The target was an RNA polymerase Rpb5 N-terminal domain-containing protein from Poaceae.

Target sequence: MNQFAPQQSSLAMDSGESSAASNAAHAAMAVDYAPEVAGCVSSMVDLGGAAGVESQRLFLARRTALEMLRDRGYSVPEDEIARTLPEFRAWWSETPEIERLSFSTTLASDESNKVRIVFCPPEPVKIAAIREVYVRIKEENLSCLILILQSKITARARESIKEMFKFKVDVFQVSFL

Starting antibody Fv, numbered sequentially along each chain: VH: EVQLVESGGGLVQPGGSLRLSCAASGFTISGYVMSWVRQAPGKGLEWVATISWGGSTTYYLDSVKGRFTISRDSSKNTLYLQMNSLRAEDTAVYYCAPLFDSDSDYWGQGTLVTVSS VL: DIQMTQSPSSLSASVGDRVTITCKASQNIFKFLAWYQQKPGKAPKTLIYLATNLQTGVPSRFSGSGSGTDFTLTISSLQPEDFATYFCLQELSYPYTFGQGTKVEIK

Predicted starting complex, target first:
Amino acid sequence: MNQFAPQQSSLAMDSGESSAASNAAHAAMAVDYAPEVAGCVSSMVDLGGAAGVESQRLFLARRTALEMLRDRGYSVPEDEIARTLPEFRAWWSETPEIERLSFSTTLASDESNKVRIVFCPPEPVKIAAIREVYVRIKEENLSCLILILQSKITARARESIKEMFKFKVDVFQVSFL
Amino acid sequence: EVQLVESGGGLVQPGGSLRLSCAASGFTISGYVMSWVRQAPGKGLEWVATISWGGSTTYYLDSVKGRFTISRDSSKNTLYLQMNSLRAEDTAVYYCAPLFDSDSDYWGQGTLVTVSS
Amino acid sequence: DIQMTQSPSSLSASVGDRVTITCKASQNIFKFLAWYQQKPGKAPKTLIYLATNLQTGVPSRFSGSGSGTDFTLTISSLQPEDFATYFCLQELSYPYTFGQGTKVEIK
Repeated sequence: MNQFAPQQSSLAMDSGESSAASNAAHAAMAVDYAPEVAGCVSSMVDLGGAAGVESQRLFLARRTALEMLRDRGYSVPEDEIARTLPEFRAWWSETPEIERLSFSTTLASDESNKVRIVFCPPEPVKIAAIREVYVRIKEENLSCLILILQSKITARARESIKEMFKFKVDVFQVSFL
Repeated sequence: EVQLVESGGGLVQPGGSLRLSCAASGFTISGYVMSWVRQAPGKGLEWVATISWGGSTTYYLDSVKGRFTISRDSSKNTLYLQMNSLRAEDTAVYYCAPLFDSDSDYWGQGTLVTVSS
Repeated sequence: DIQMTQSPSSLSASVGDRVTITCKASQNIFKFLAWYQQKPGKAPKTLIYLATNLQTGVPSRFSGSGSGTDFTLTISSLQPEDFATYFCLQELSYPYTFGQGTKVEIK
């Protein structure tokens, strides 16, 4: 049955420090996030619609996550945080592959303490998606993983996180950030 | 009702090519990790290829890497396996299935590929 | 690559018998193991997912146990429709690998 484990939230996210001044953002075109359509998005300038809302949401969530890591003492290059929405959209729209949003760094005071941010695709997160994340990161010696979700996660998928990863995993919704 | 229907198998000479299709109805394949599995006559099951959740990453059995390409077309809700440079040992019934996630007991009936002179 | 060793490769049993089939993984696969049933000329059918969970529509006489490297499929009271070949599959990492199969025959 759906014996859903409570979410783990042990990486302290500084939710009170959002300085998201993204009013300079412009509308992006509507896009289908299926792989076959991703090429179309990369060949067009963002104009508005669903793609614009989605790219803005991804931009804001990524910047918030990076700012929280910096505030926690991780080494985060300032140009990753200073990137503007137009710069992000230009970069993102050329090759809108979710894996490009990933970021890994270490604690400035302890390089053995490694964290990675991973964004999940917009589809509902089932256990197969968690296994795909595991495969991607299994060679990294992480102390923490931050998962950013664009959709719901099943109870079984959330339980598999507890079983598969020996380190802390924080799970956040993209719209929450 | 969920259904997977494989097609495109047949007799082909060594070195030839075939394109297998797996048409899905009753669910959207882009929400699943989709795989091809084959079974040589009288033998066990062998995993061949998988296309990842999000569709950007593909994985292959070593013996087919470089010869086979898994892909999907979300607008047609169809999974494909392009098979090039076919060899006798590729002779098998090919099934498509989402091998992961508990809600995914969906296998097609299979399509036979025979590679023979 | 993760090797899956299935035992036995065949067995003969009578209706009503308790049957056990084992799979051993060459390395830790947590609970990422599935059990399939296949009858001649048919596609495989999922019985057990994530080592222990019964797939919808599968009779309760089937059960799975184990984690890590040692896994067992149990049929508590064999029925005539259960004579088939059974496969395990590790679903942790690529390449996915099946056990060689266990043929269950009527005695």

All structures and outcomes below were computed, and none was confirmed by experiment.

## Step 1: Heavy-chain 30 and light-chain 53

The first step changed heavy-chain serine 30 to leucine and light-chain asparagine 53 to aspartate. Ser30 had grazed target Glu123, while Asn53 had no steady partner. The modeled pair appeared to enhance binding and became the running best.

Leu30 rested against target Glu123, and Asp53 formed a salt bridge with target Arg156. Charge pairing was a plausible source of the gain, but neither swap was tested alone.

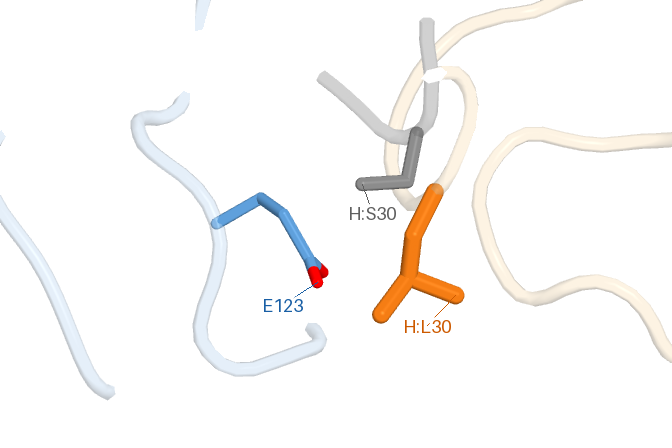
Heavy-chain serine 30 to leucine beside target Glu123, with the old side chain gray, the new one orange and target residues blue. The close-ups each come from a single predicted structure, whose polar contacts are dashed; the description keeps to bonds found in a majority of the models.

## Step 2: Heavy-chain 100 and light-chain 53

The swaps were heavy-chain phenylalanine 100 to tyrosine and light-chain aspartate 53 back to asparagine. Phe100 had lain against target Ala128 and Arg131, and Asp53 had paired with target Arg156. With these swaps, the predicted hold on the target loosened, and the running best stood.

The variant could not be placed reliably, so no contacts explained the result. Removing the charge facing Arg156 may have contributed.

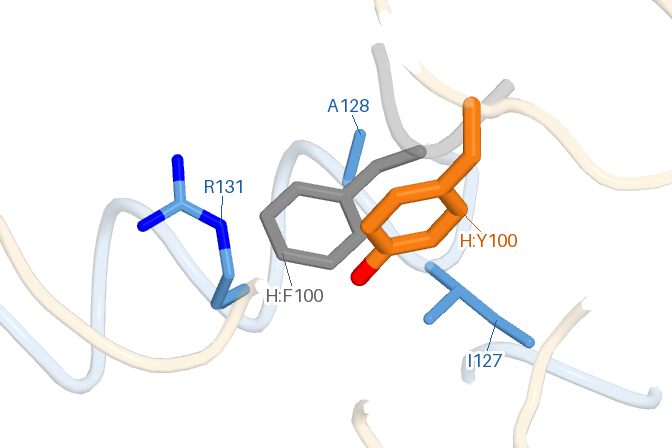
Heavy-chain phenylalanine 100 to tyrosine, overlaid on the earlier pose, with target Ile127, Ala128 and Arg131.

## Step 3: Heavy-chain 100

Changing heavy-chain phenylalanine 100 to aspartate removed the ring beside target Ala128 and Arg131. This variant was predicted to bind better and was kept as the running best.

Asp100 only brushed target Lys126 and Ala128. However, heavy-chain Asp101 gained a salt bridge to target Arg131, while heavy-chain Asp103 lost its bridge to Lys126. A small acid probably suited this basic patch better than a bulky hydrophobic ring.

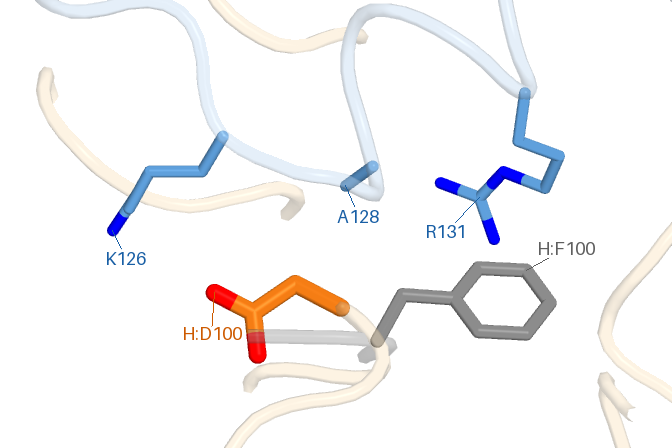
Heavy-chain phenylalanine 100 to aspartate, with target Lys126, Ala128 and Arg131.

## Step 4: Heavy-chain 53 and light-chain 96

Next came heavy-chain tryptophan 53 to glutamate and light-chain tyrosine 96 to tryptophan. Trp53 had covered a target patch including Pro121, Glu123, Pro124, Val125 and Ala129, and Tyr96 had hydrogen-bonded to target Arg131. With both installed, the design was expected to be a superior binder and became the running best.

Glu53 touched only Glu123, and Trp96 lay against Arg131. Elsewhere, heavy-chain Asp100 formed a salt bridge with target Lys126, and light-chain Ser93 hydrogen-bonded to target Lys138. A broad indole ring can suit arginine, and less bulk at position 53 may have let the loops settle, but the contributions could not be separated.

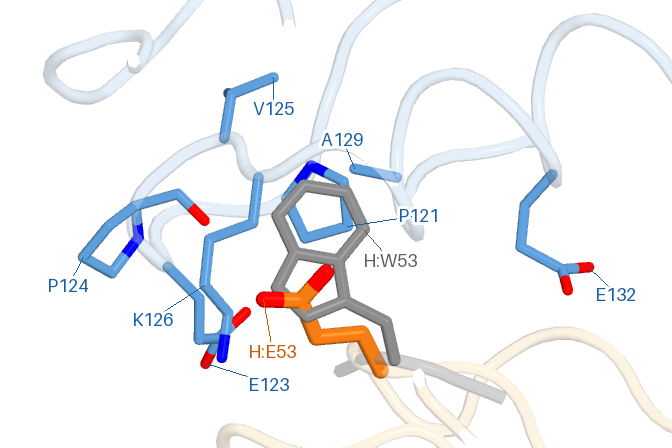
Heavy-chain tryptophan 53 to glutamate, with target Pro121, Glu123 through Lys126, Ala129 and Glu132.

## Step 5: Heavy-chain 33

Heavy-chain valine 33 to alanine shortened a side chain in faint contact with target Ala128, Arg131 and Glu132. The prediction classed the swap as affinity-neutral, and it was not carried forward.

Ala33 made no lasting contact, while light-chain Lys31 gained a salt bridge to target Glu163. The valine had probably contributed little.

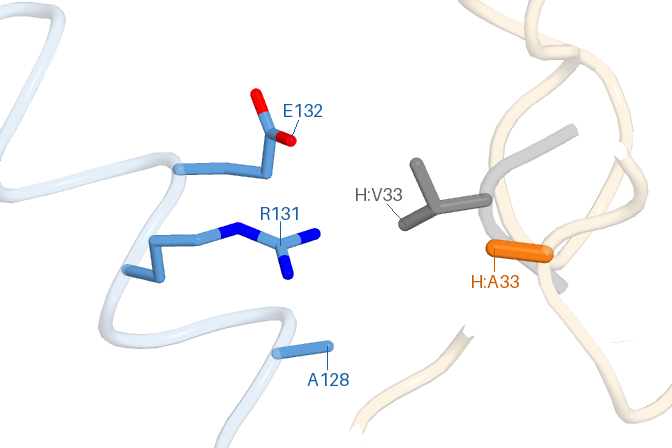
Heavy-chain valine 33 to alanine, with target Ala128, Arg131 and Glu132.

## Step 6: Light-chain 50

Light-chain leucine 50 to glutamate replaced a hydrophobic partner of target Ile127. As modeled, the swap appeared to impair binding, so leucine stayed.

Glu50 still met Ile127 and added a salt bridge to target Arg156, but heavy-chain Asp101 lost its bridge to target Arg131. The new ion pair perhaps could not repay the cost of stripping water from a charge beside isoleucine.

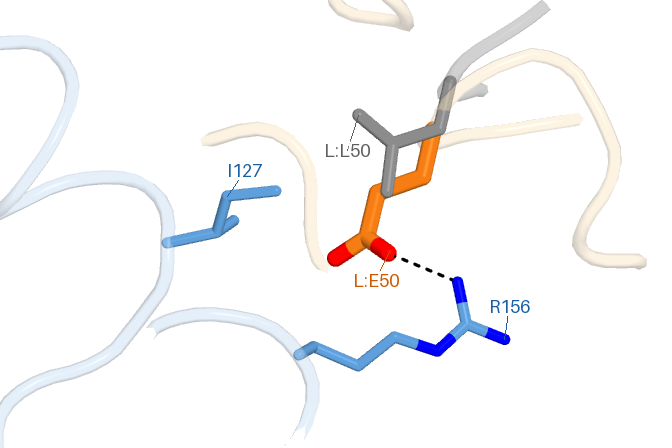
Light-chain leucine 50 to glutamate, with target Ile127 and Arg156.

## Step 7: Light-chain 55

Light-chain glutamine 55 to histidine altered a residue with no regular target contact. The computed hold on the target was unchanged, as was the running best.

His55 also found no partner, which probably explained the tolerance.

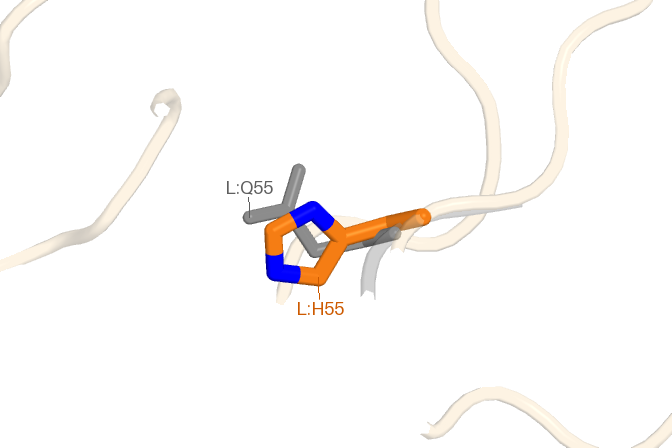
Light-chain glutamine 55 to histidine, with no target residue near enough to draw.

## Step 8: Heavy-chain 99

Heavy-chain leucine 99 to valine changed a residue whose backbone had hydrogen-bonded to target Arg131. The variant brought neither gain nor loss in predicted binding and was set aside.

Val99 merely skimmed Arg131. Heavy-chain Asp101 gave up its Arg131 salt bridge but met target Lys126 and hydrogen-bonded to the backbone of target Ile127, which may have compensated.

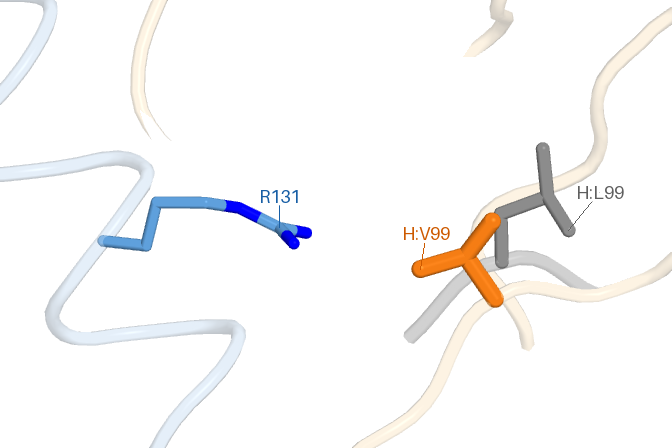
Heavy-chain leucine 99 to valine, with target Arg131.

## Step 9: Heavy-chain 30

Heavy-chain leucine 30 to valine trimmed a residue that by now only grazed target Glu123. With valine installed, the design was expected to be an equivalent binder, and leucine was retained.

Val30 made the same faint contact, suggesting that side-chain length mattered little here.

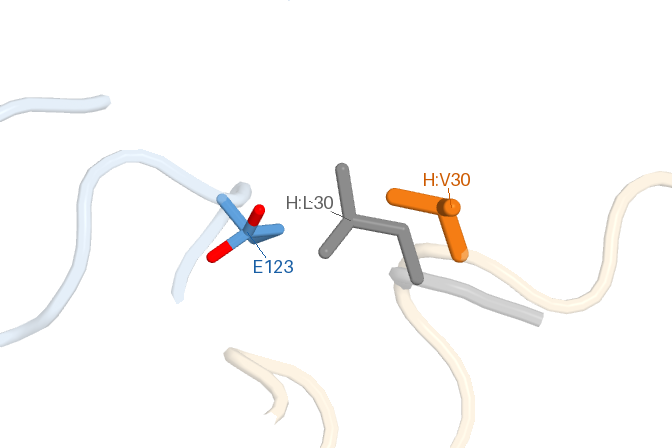
Heavy-chain leucine 30 to valine, with target Glu123.

## Step 10: Heavy-chain 100 and light-chain 30

This step combined heavy-chain aspartate 100 to threonine with light-chain phenylalanine 30 to tyrosine. Asp100 had paired with target Lys126, and Phe30 had nestled against target Tyr134, Glu163 and Met164. The pair was predicted to be strongly affinity-reducing and was discarded.

Thr100 touched target Arg131 instead of Lys126, heavy-chain Asp101 lost its Arg131 bridge, and Tyr30 no longer met Tyr134. Either the missing charge or the added hydroxyl in a largely hydrophobic patch could have been responsible.

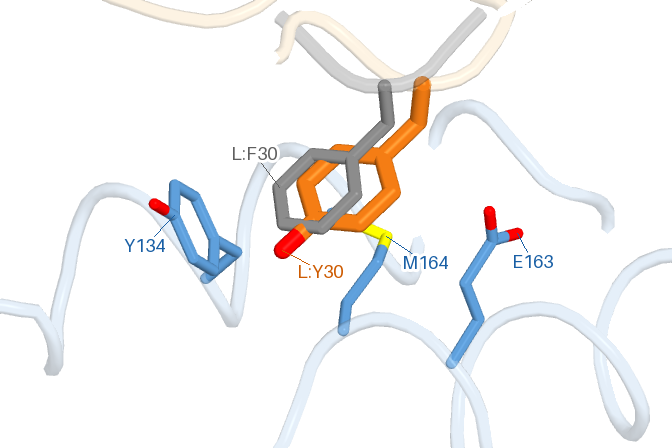
Light-chain phenylalanine 30 to tyrosine, with target Tyr134, Glu163 and Met164.

## Step 11: Heavy-chain 30

Heavy-chain leucine 30 to tryptophan enlarged the residue that brushed target Glu123. The modeled swap appeared to leave binding unaffected and was not adopted.

Trp30 stayed in marginal contact with Glu123, although the binder shifted and heavy-chain Ser56 lost its hydrogen bond to target Glu99. The position seemed peripheral enough to accept very different sizes.

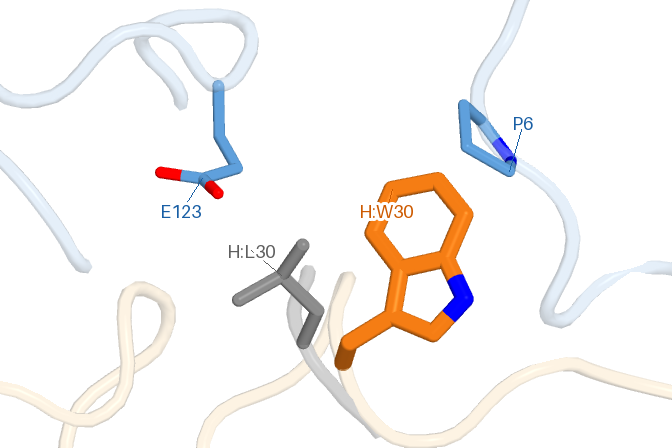
Heavy-chain leucine 30 to tryptophan, with target Pro6 and Glu123.

## Step 12: Light-chain 50

Light-chain leucine 50 to lysine introduced a positive charge where leucine had leaned on target Ile127. With this swap, the predicted hold loosened, and the running best stood.

Lys50 kept the Ile127 contact but sat near the similarly charged target Arg156. The binder shifted, and heavy-chain Ser56, Asp100 and Asp101 lost their links to target Glu99, Lys126 and Arg131, respectively. Repulsion may have contributed, but because glutamate had also fared worse, a preference for an uncharged side chain fitted better.

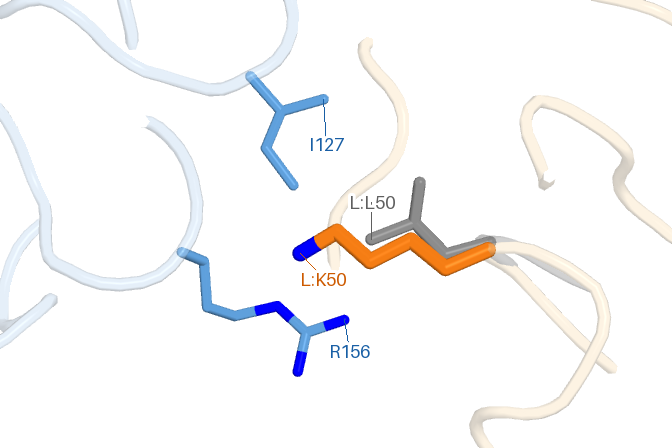
Light-chain leucine 50 to lysine, with the earlier binder overlaid on the new pose beside target Ile127 and Arg156.

## Step 13: Light-chain 91 and 96

The light-chain swaps were glutamate 91 to tyrosine and tryptophan 96 to arginine. Glu91 had held target Arg131 through a salt bridge and a backbone hydrogen bond, with Trp96 alongside. The prediction classed the pair as affinity-neutral, and neither was kept.

Tyr91 retained the backbone bond and lay against Arg131, while Arg96 brought a like charge close to it. Heavy-chain Asp100 and light-chain Ser93 lost their bonds to target Lys126 and Lys138. The tyrosine ring may have stood in for the tryptophan, but the contacts did not fully explain the tolerance.

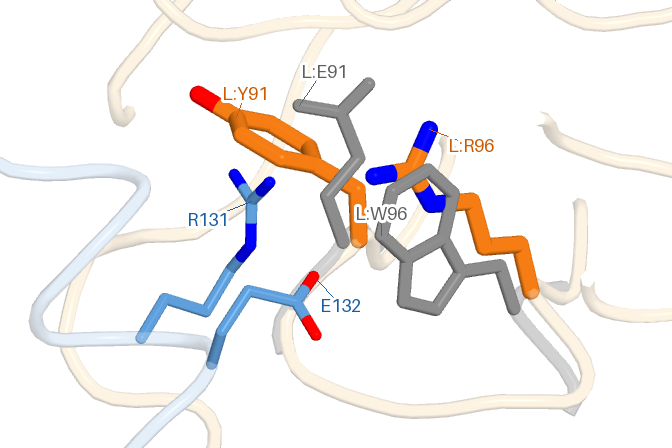
Light-chain glutamate 91 to tyrosine and tryptophan 96 to arginine, with target Arg131 and Glu132.

## Step 14: Light-chain 30 and 50

This step changed light-chain phenylalanine 30 to lysine and light-chain leucine 50 to tyrosine. Phe30 had contacted target Tyr134, Glu163 and Met164, and Leu50 had contacted target Ile127. The variant was predicted to bind far worse and was dropped.

Lys30 kept only Tyr134. Tyr50 touched target Ile127 and Ser160 and hydrogen-bonded to Glu163, but heavy-chain Asp101 and light-chain Ser93 and Tyr94 lost their links to target Arg131, Lys138 and Val135. Lost aromatic contact at position 30 and extra bulk at position 50 were both plausible causes.

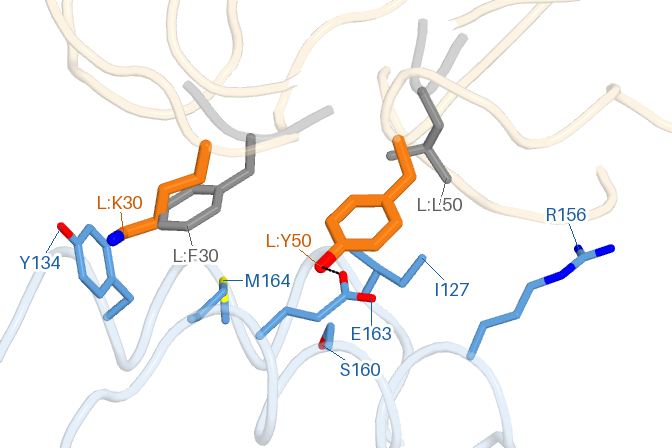
Light-chain phenylalanine 30 to lysine and leucine 50 to tyrosine, with target Ile127, Tyr134, Arg156, Ser160, Glu163 and Met164.

## The resulting design

The best design overall came from step 4 and carried heavy-chain Leu30, Glu53 and Asp100 with light-chain Asp53 and Trp96. It was predicted to bind far better than the start, with moderate confidence in the modeled interface.

Final sequence: VH: EVQLVESGGGLVQPGGSLRLSCAASGFTILGYVMSWVRQAPGKGLEWVATISEGGSTTYYLDSVKGRFTISRDSSKNTLYLQMNSLRAEDTAVYYCAPLDDSDSDYWGQGTLVTVSS VL: DIQMTQSPSSLSASVGDRVTITCKASQNIFKFLAWYQQKPGKAPKTLIYLATDLQTGVPSRFSGSGSGTDFTLTISSLQPEDFATYFCLQELSYPWTFGQGTKVEIK

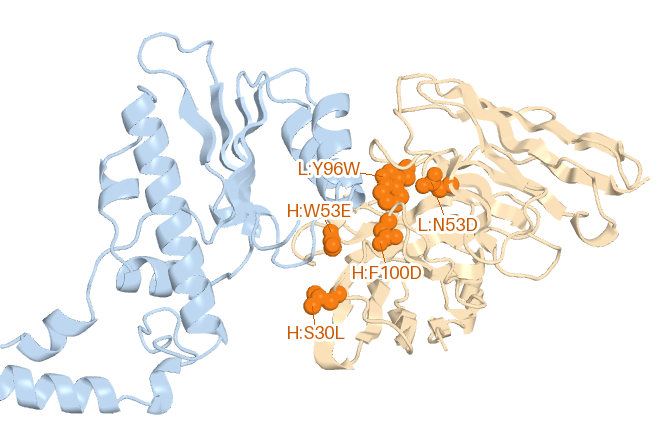
The whole final complex, with the target pale blue, the binder pale orange and side chains that differ from the start as orange spheres.

The predictions favored acids facing the target's basic residues: heavy-chain Asp100 at Lys126, heavy-chain Asp101 and light-chain Glu91 at Arg131, and light-chain Asp53 at Arg156. Of these, only Asp100 was shown to help by a single swap, and individual bridges to Arg131 could be lost when other contacts formed. The favored design also set light-chain Trp96 and Phe32 against target Arg131, light-chain Phe30 against target Tyr134 and Met164, and light-chain Leu50 against target Ile127.

The predictions argued against either charge at light-chain 50 and, less conclusively because the swaps were paired, against more polar replacements for light-chain Phe30 or removal of the acid at heavy-chain 100. Heavy-chain 30 and 33 and light-chain 55 tolerated their single swaps without gain. Overall, the modeled target favored acidic side chains at its basic sites and nonpolar ones over its hydrophobic patches.